# Shaping a nanobody against a sigma-70 factor

Our target is a bacterial sigma-70 factor, from the family that directs RNA polymerase to promoters. The site is mostly helical and mixes exposed hydrophobic side chains with charged ones.

Here is the target: MKQAEFVNTILPFKDRLYRIAKRYLVSTDEANDAVQEVFLKLWKNKKSLKKYRSAEAFAITMTKNYCLDRLKSKQASNLKIVHSNYQNRDNLEAKIEADDGVALVFKIMDSLPEQQKIILQLRDVEQFEFAEIAKMIDSNETAVRVALSRARKKVRDQMVKQYNYGIQ

And here is our starting nanobody: QVQLQESGGGLVQPGGSLRLSCAASGFIFNKAIMYWVRQAPEKGLEWVSTIMPDPSSTYYKDSVKGRFTVSRDNAKNTLYLQMNSLKPEDAAQYYCAATTIDGYKRTTYRGQGTQVTVSS

The two are predicted to dock like this:
Amino acid sequence: MKQAEFVNTILPFKDRLYRIAKRYLVSTDEANDAVQEVFLKLWKNKKSLKKYRSAEAFAITMTKNYCLDRLKSKQASNLKIVHSNYQNRDNLEAKIEADDGVALVFKIMDSLPEQQKIILQLRDVEQFEFAEIAKMIDSNETAVRVALSRARKKVRDQMVKQYNYGIQ
Amino acid sequence: QVQLQESGGGLVQPGGSLRLSCAASGFIFNKAIMYWVRQAPEKGLEWVSTIMPDPSSTYYKDSVKGRFTVSRDNAKNTLYLQMNSLKPEDAAQYYCAATTIDGYKRTTYRGQGTQVTVSS
């Protein structure tokens, strides 16, 4: 595989890989590093890319595995998950610091168990079909649907709990 | 430049219905998490509902669950809120809000709002 063919194959999904890595790692710099490392590994394994029906599915799997490994190595170092909120004014198109609830869904998603987190990201944000998701994570559609249902329930329960607690 | 334009507010009696719309432009709508929030006079913003880029994934504040339905049309870049069985406590300025993800940053925007008044 020539370099130009490789770039054309993988570049269209670079932003998606970044969003997935950002979900796990939170840090912009670490998410960029993850995507860069995944691209380097894909290039080294470009022969294997031709074996897969979807280079994107393969790259997503590599991104997930890299991020999980990165988090494991950071467990002994005090890793902090941080969300950025914008200060908002009352203008049209104004950047918003609405109640934590407007930005809260991403914060709650970041706190989910790893498999629920990736399934929620792949389905509810990236909008992959269930069959594709099942293949990406070495599972089946039934298990993906169950895990998604559980992930959505946890998000809903936390949204309600945190708003009700803050309202007191 | 991001634009969020709410419409469909008005005056209704208790038990009545309204359908709010929010026309969005200036960002990738089908990848944004969309929200409805509201504000009564001299009160803080209150979260009402969230809908994920996948329209089947929706969340509601307990007090509106079963009465309000959030939906989106990703082809028309439009967010909706169907409000049924309206109560006086639902009276507020309703805002459409969006959280987008551009390559490196998460950005949240809010519209100017549409007024919902519930009076007997």

We number each chain sequentially, without an antibody scheme. The structures are models, so read every effect on binding as a prediction.

At the outset, the binder's CDR1 lies against target V102, V105 and F106. CDR2 meets target R123, D124 and R152, while CDR3 reaches target Y18, R19 and F106. We compare each variant with the parent, the best design so far.

## R106→K

We begin in CDR3 with R106→K, and computed binding is essentially unchanged. Lysine rests against target F106 as arginine does, and binder Y59 picks up target M159. Either long, positive side chain seems acceptable. We keep the parent.

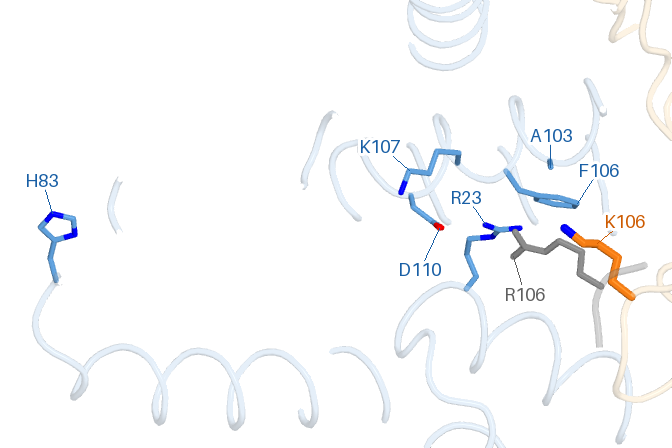
R106→K, with the old side chain in gray, the new in orange, and target residues including F106 and D110 in blue. Only one of the repeated predictions is pictured each time, with dashes for its possible hydrogen bonds; a bond that most other predictions lack is treated as absent in the text.

## R106→W

With R106→W, computed binding goes down. The model cannot place this variant reliably, so we can only infer that a rigid, neutral ring is a poor replacement for arginine beside target F106. Arginine stays.

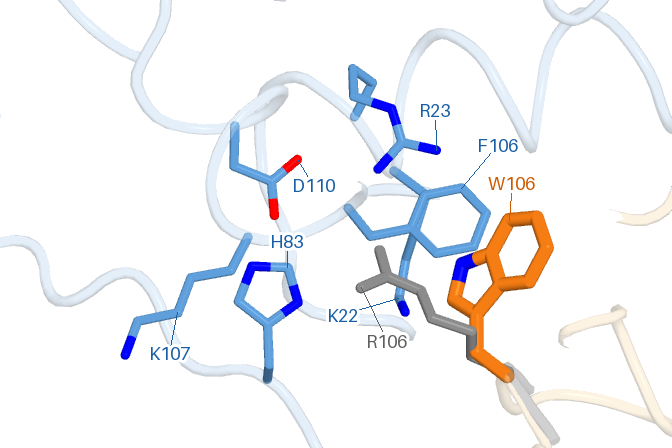
R106→W, overlaid on the parent's pose, with target R23, F106 and D110.

## Y104→S

Y104→S, also in CDR3, is computed to be neutral. Tyrosine touches target Y18 and T28, whereas serine keeps only Y18, so the T28 contact looks dispensable. The parent stands.

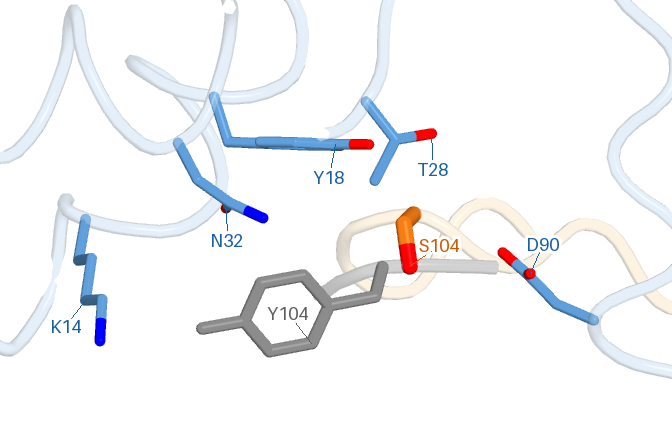
Y104→S with target Y18 and T28.

## Y35→R + T108→N

The pair Y35→R + T108→N is computed to be unfavorable. In the parent, CDR1's Y35 lies against target V102 and hydrogen-bonds to its backbone, while CDR3's T108 grazes it. A charge may suit that nonpolar neighbor poorly, but the variant has no dependable pose and we cannot separate the substitutions. We keep neither.

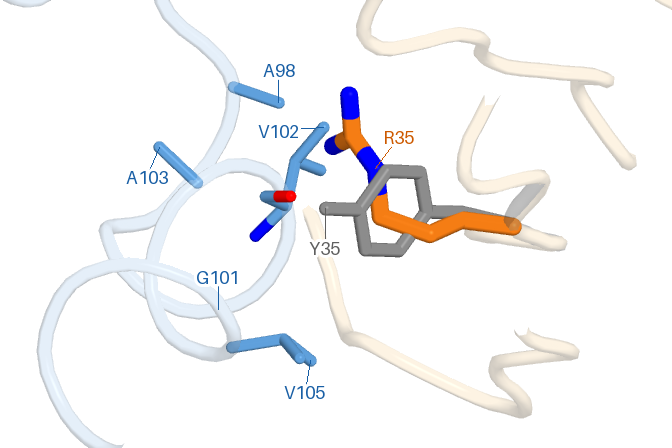
Y35→R, overlaid on the parent's pose, with target G101, V102 and V105.

## T107→V

Computed binding holds steady with T107→V. This CDR3 threonine has no consistent contact, while valine brushes target K80 and V82. The binder shifts, gaining contacts with target I81 and V82 as its I101 leaves target F106. These changes may cancel, and we retain threonine.

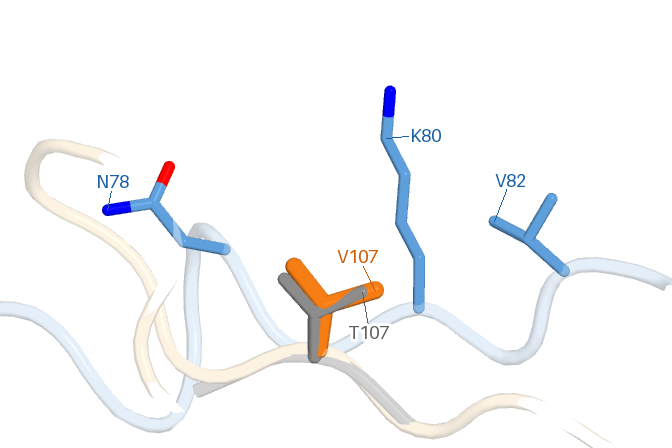
T107→V, with the parent overlaid on the new pose, near target K80 and V82.

## T99→W

For T99→W, the predicted effect is negative. The small CDR3 threonine sits against target F106, and with tryptophan no convincing pose emerges. Crowding is a plausible reason, and the parent remains.

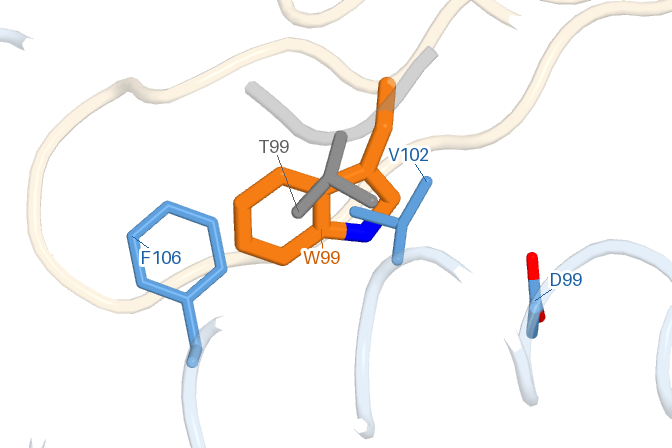
T99→W with target D99, V102 and F106.

## S57→A

Moving to CDR2, we try S57→A, and computed binding goes up. Serine hydrogen-bonds to target D124 and touches target R152; alanine, in a shifted pose, keeps only the packing against D124. The contacts alone don't explain the gain. This variant becomes the parent.

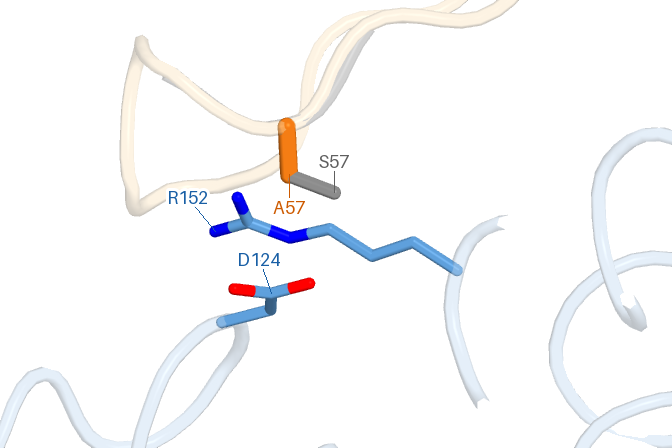
S57→A with target D124 and R152.

## S56→D

Next door, S56→D makes the nanobody less likely to bind, by the model. Serine hydrogen-bonds to target R152, so you might expect aspartate to form a salt bridge, yet the pose becomes uncertain. Perhaps binder D54 and target D124 already bring enough negative charge. Serine stays.

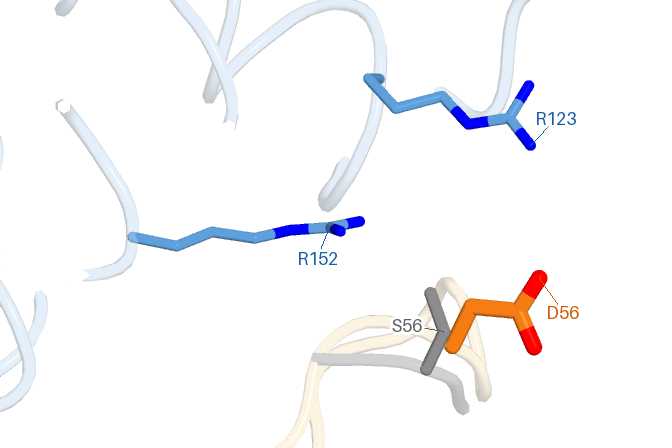
S56→D with target R123 and R152.

## M52→S

Computed binding goes down sharply with M52→S. This CDR2 methionine lies against target D124, and the serine variant finds no reliable placement. A short, polar side chain probably leaves a gap, and we keep methionine.

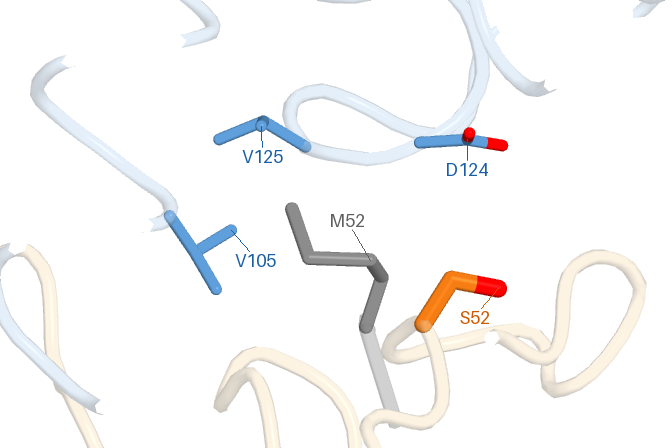
M52→S with target V105, D124 and V125.

## Y59→E + G103→E

Together, Y59→E + G103→E are computed to be strongly unfavorable. CDR2's Y59 covers target V155 and R156, while CDR3's G103 skims target D15, Y18 and R19. The new pose is unresolved. Lost aromatic packing could be responsible, as could added bulk and charge near target D15. We drop both.

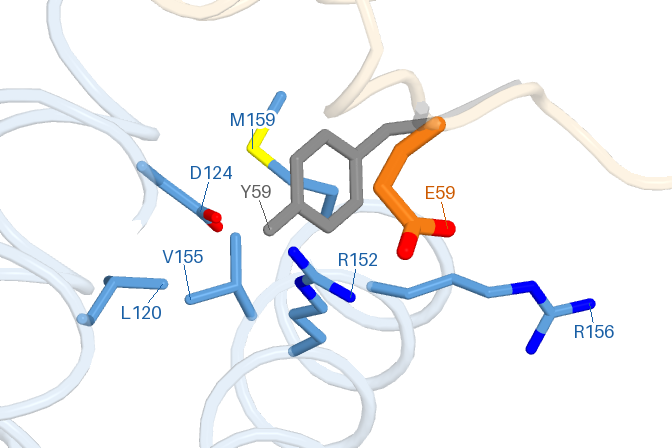
Y59→E with target V155, R156 and M159.

## P53→L

The predicted effect of P53→L, in CDR2, is positive. Proline only grazes target D124, V125 and Q127. Leucine settles against the latter two, and its backbone takes over binder D54's hydrogen bond to the target D124 backbone.

The pose also shifts, bringing binder Y35 onto target D100 and framework V37 and L45 onto target D99. Leucine offers greater reach and a backbone NH that proline lacks, and either may help. Our parent now carries S57→A + P53→L.

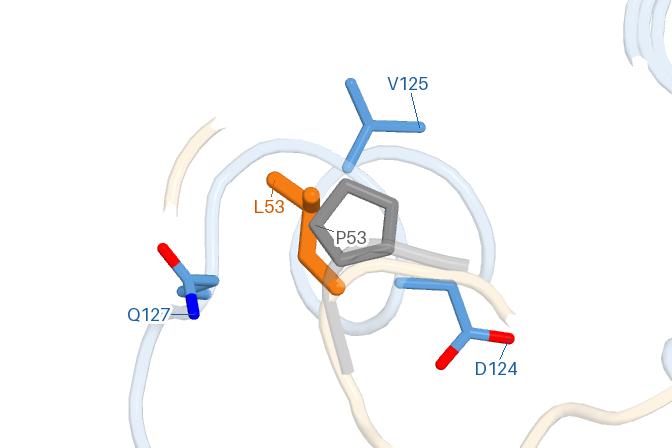
P53→L with target D124, V125 and Q127.

## Y104→L

With Y104→L, the nanobody is far less likely to bind, by the model. Tyrosine contacts target Y18, but leucine finds no steady partner. The binder moves and loses contacts with target A98, D99 and G101. Since serine is tolerated in the earlier parent, this rearrangement may matter more than the missing ring. The parent stands.

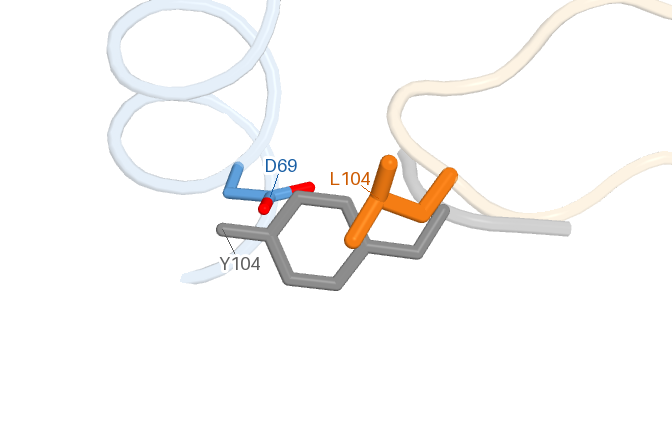
Y104→L, with the parent overlaid on the new pose, near target D69.

## T99→V

T99→V is computed to be unfavorable. Valine keeps threonine's contact with target V102 and adds target F106, and binder D54 regains its backbone bond. However, binder N30 loses its bond to target Q127, and framework V37 and L45 leave target D99. The distant losses seem to outweigh the gains, so threonine stays.

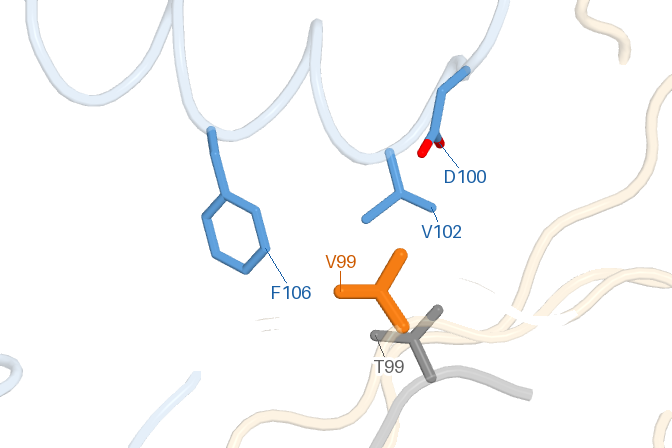
T99→V with target D100, V102 and F106.

## N30→S

In CDR1, N30→S leaves computed binding about where it is. The hydrogen bond to target Q127 survives, presumably because it uses the binder's backbone. CDR3 loses contacts with target D15, R19 and D100 at no evident cost. We keep asparagine.

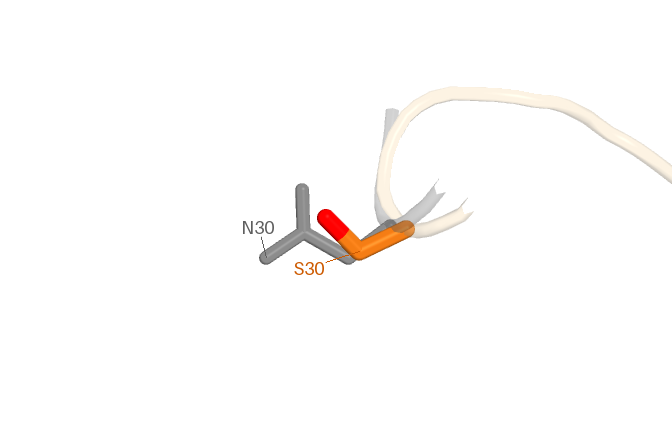
N30→S, with no target residue near enough to draw.

## R106→F

For R106→F, the predicted effect is strongly negative. In this parent, arginine forms a salt bridge with target D100 and lies against target V102 and F106. Phenylalanine yields no trustworthy pose. As with tryptophan, a ring apparently cannot replace a flexible, charged chain, and we discard it.

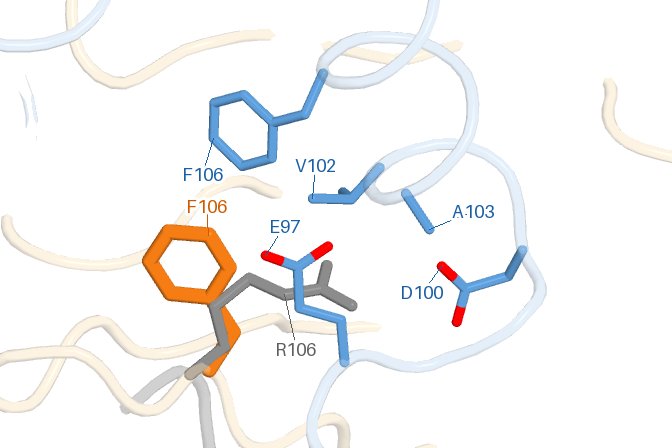
R106→F with target D100, V102 and F106.

## I33→F + Y104→L

With I33→F + Y104→L, computed binding goes up. In CDR1, phenylalanine keeps isoleucine's contacts with target V102 and F106 and extends to target V125. Binder L104 holds target Y18, as tyrosine does, and adds target D15. Elsewhere, binder W47 gains target D99, while hydrogen bonds to target A98 and D15 disappear and binder R106 leaves target V102.

Recall that Y104→L alone is computed to be very unfavorable in this same parent. Binder F33 may steady a pose in which leucine fits, though we never see I33→F alone. Both substitutions enter the parent.

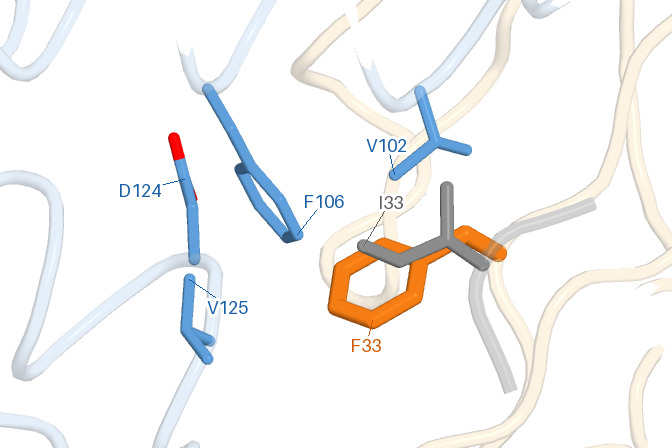
I33→F with target V102, F106 and V125.

## R106→A

R106→A sends computed binding down steeply. The parent's arginine still lies against target F106, and with alanine the model cannot settle on a pose. Given the lysine and aromatic variants, length and positive charge probably both matter. We keep arginine.

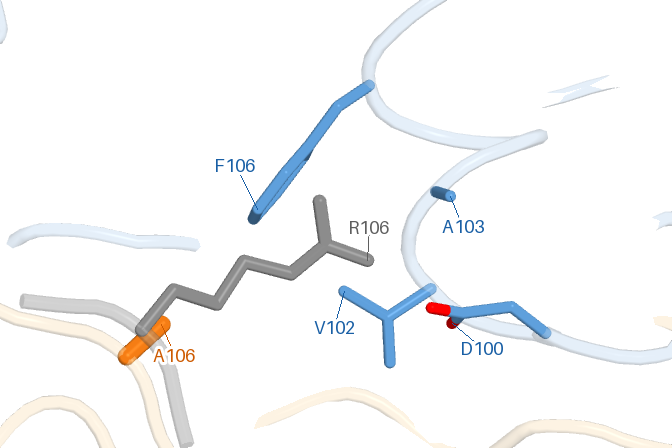
R106→A, overlaid on the parent's pose, with target D100, V102 and F106.

## I33→F + P53→L + S57→A + Y104→L

Our best design carries these four substitutions. By the model, it is far more likely to bind than the starting nanobody, although confidence in its interface is moderate.

Here is its sequence: QVQLQESGGGLVQPGGSLRLSCAASGFIFNKAFMYWVRQAPEKGLEWVSTIMLDPSATYYKDSVKGRFTVSRDNAKNTLYLQMNSLKPEDAAQYYCAATTIDGLKRTTYRGQGTQVTVSS

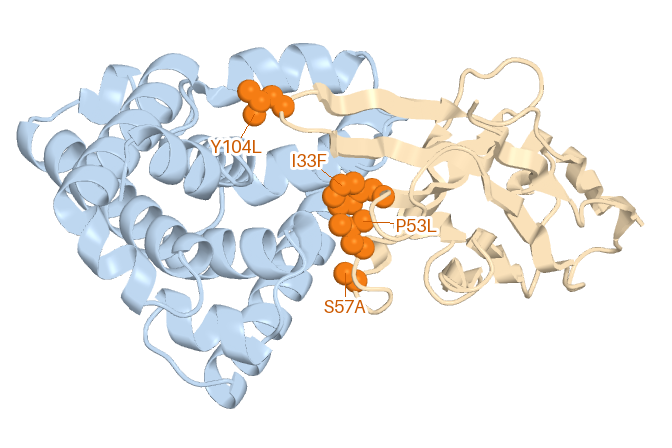
The final complex, with the target in pale blue, the binder in pale orange and the substituted side chains as orange spheres.

So what does this target want? The predictions favor broad nonpolar coverage: binder F33 across target V102, F106 and V125, binder L53 on target V125 and Q127, and binder M52 and Y59 around target V105. Binder Y35 and framework V37, L45 and W47 line the target's D99–G101 loop.

Around that core, they favor binder D54 pairing with target R123 and R152, next to small, neutral binder S56 and A57. In CDR3, they favor threonine at 99 and a long, positive side chain at 106, with leucine at 104 supported only alongside F33.

On the binder, the predictions argue against cutting M52 down to serine, adding an acid at 56, putting valine or tryptophan at 99, and trading R106 for a ring or alanine.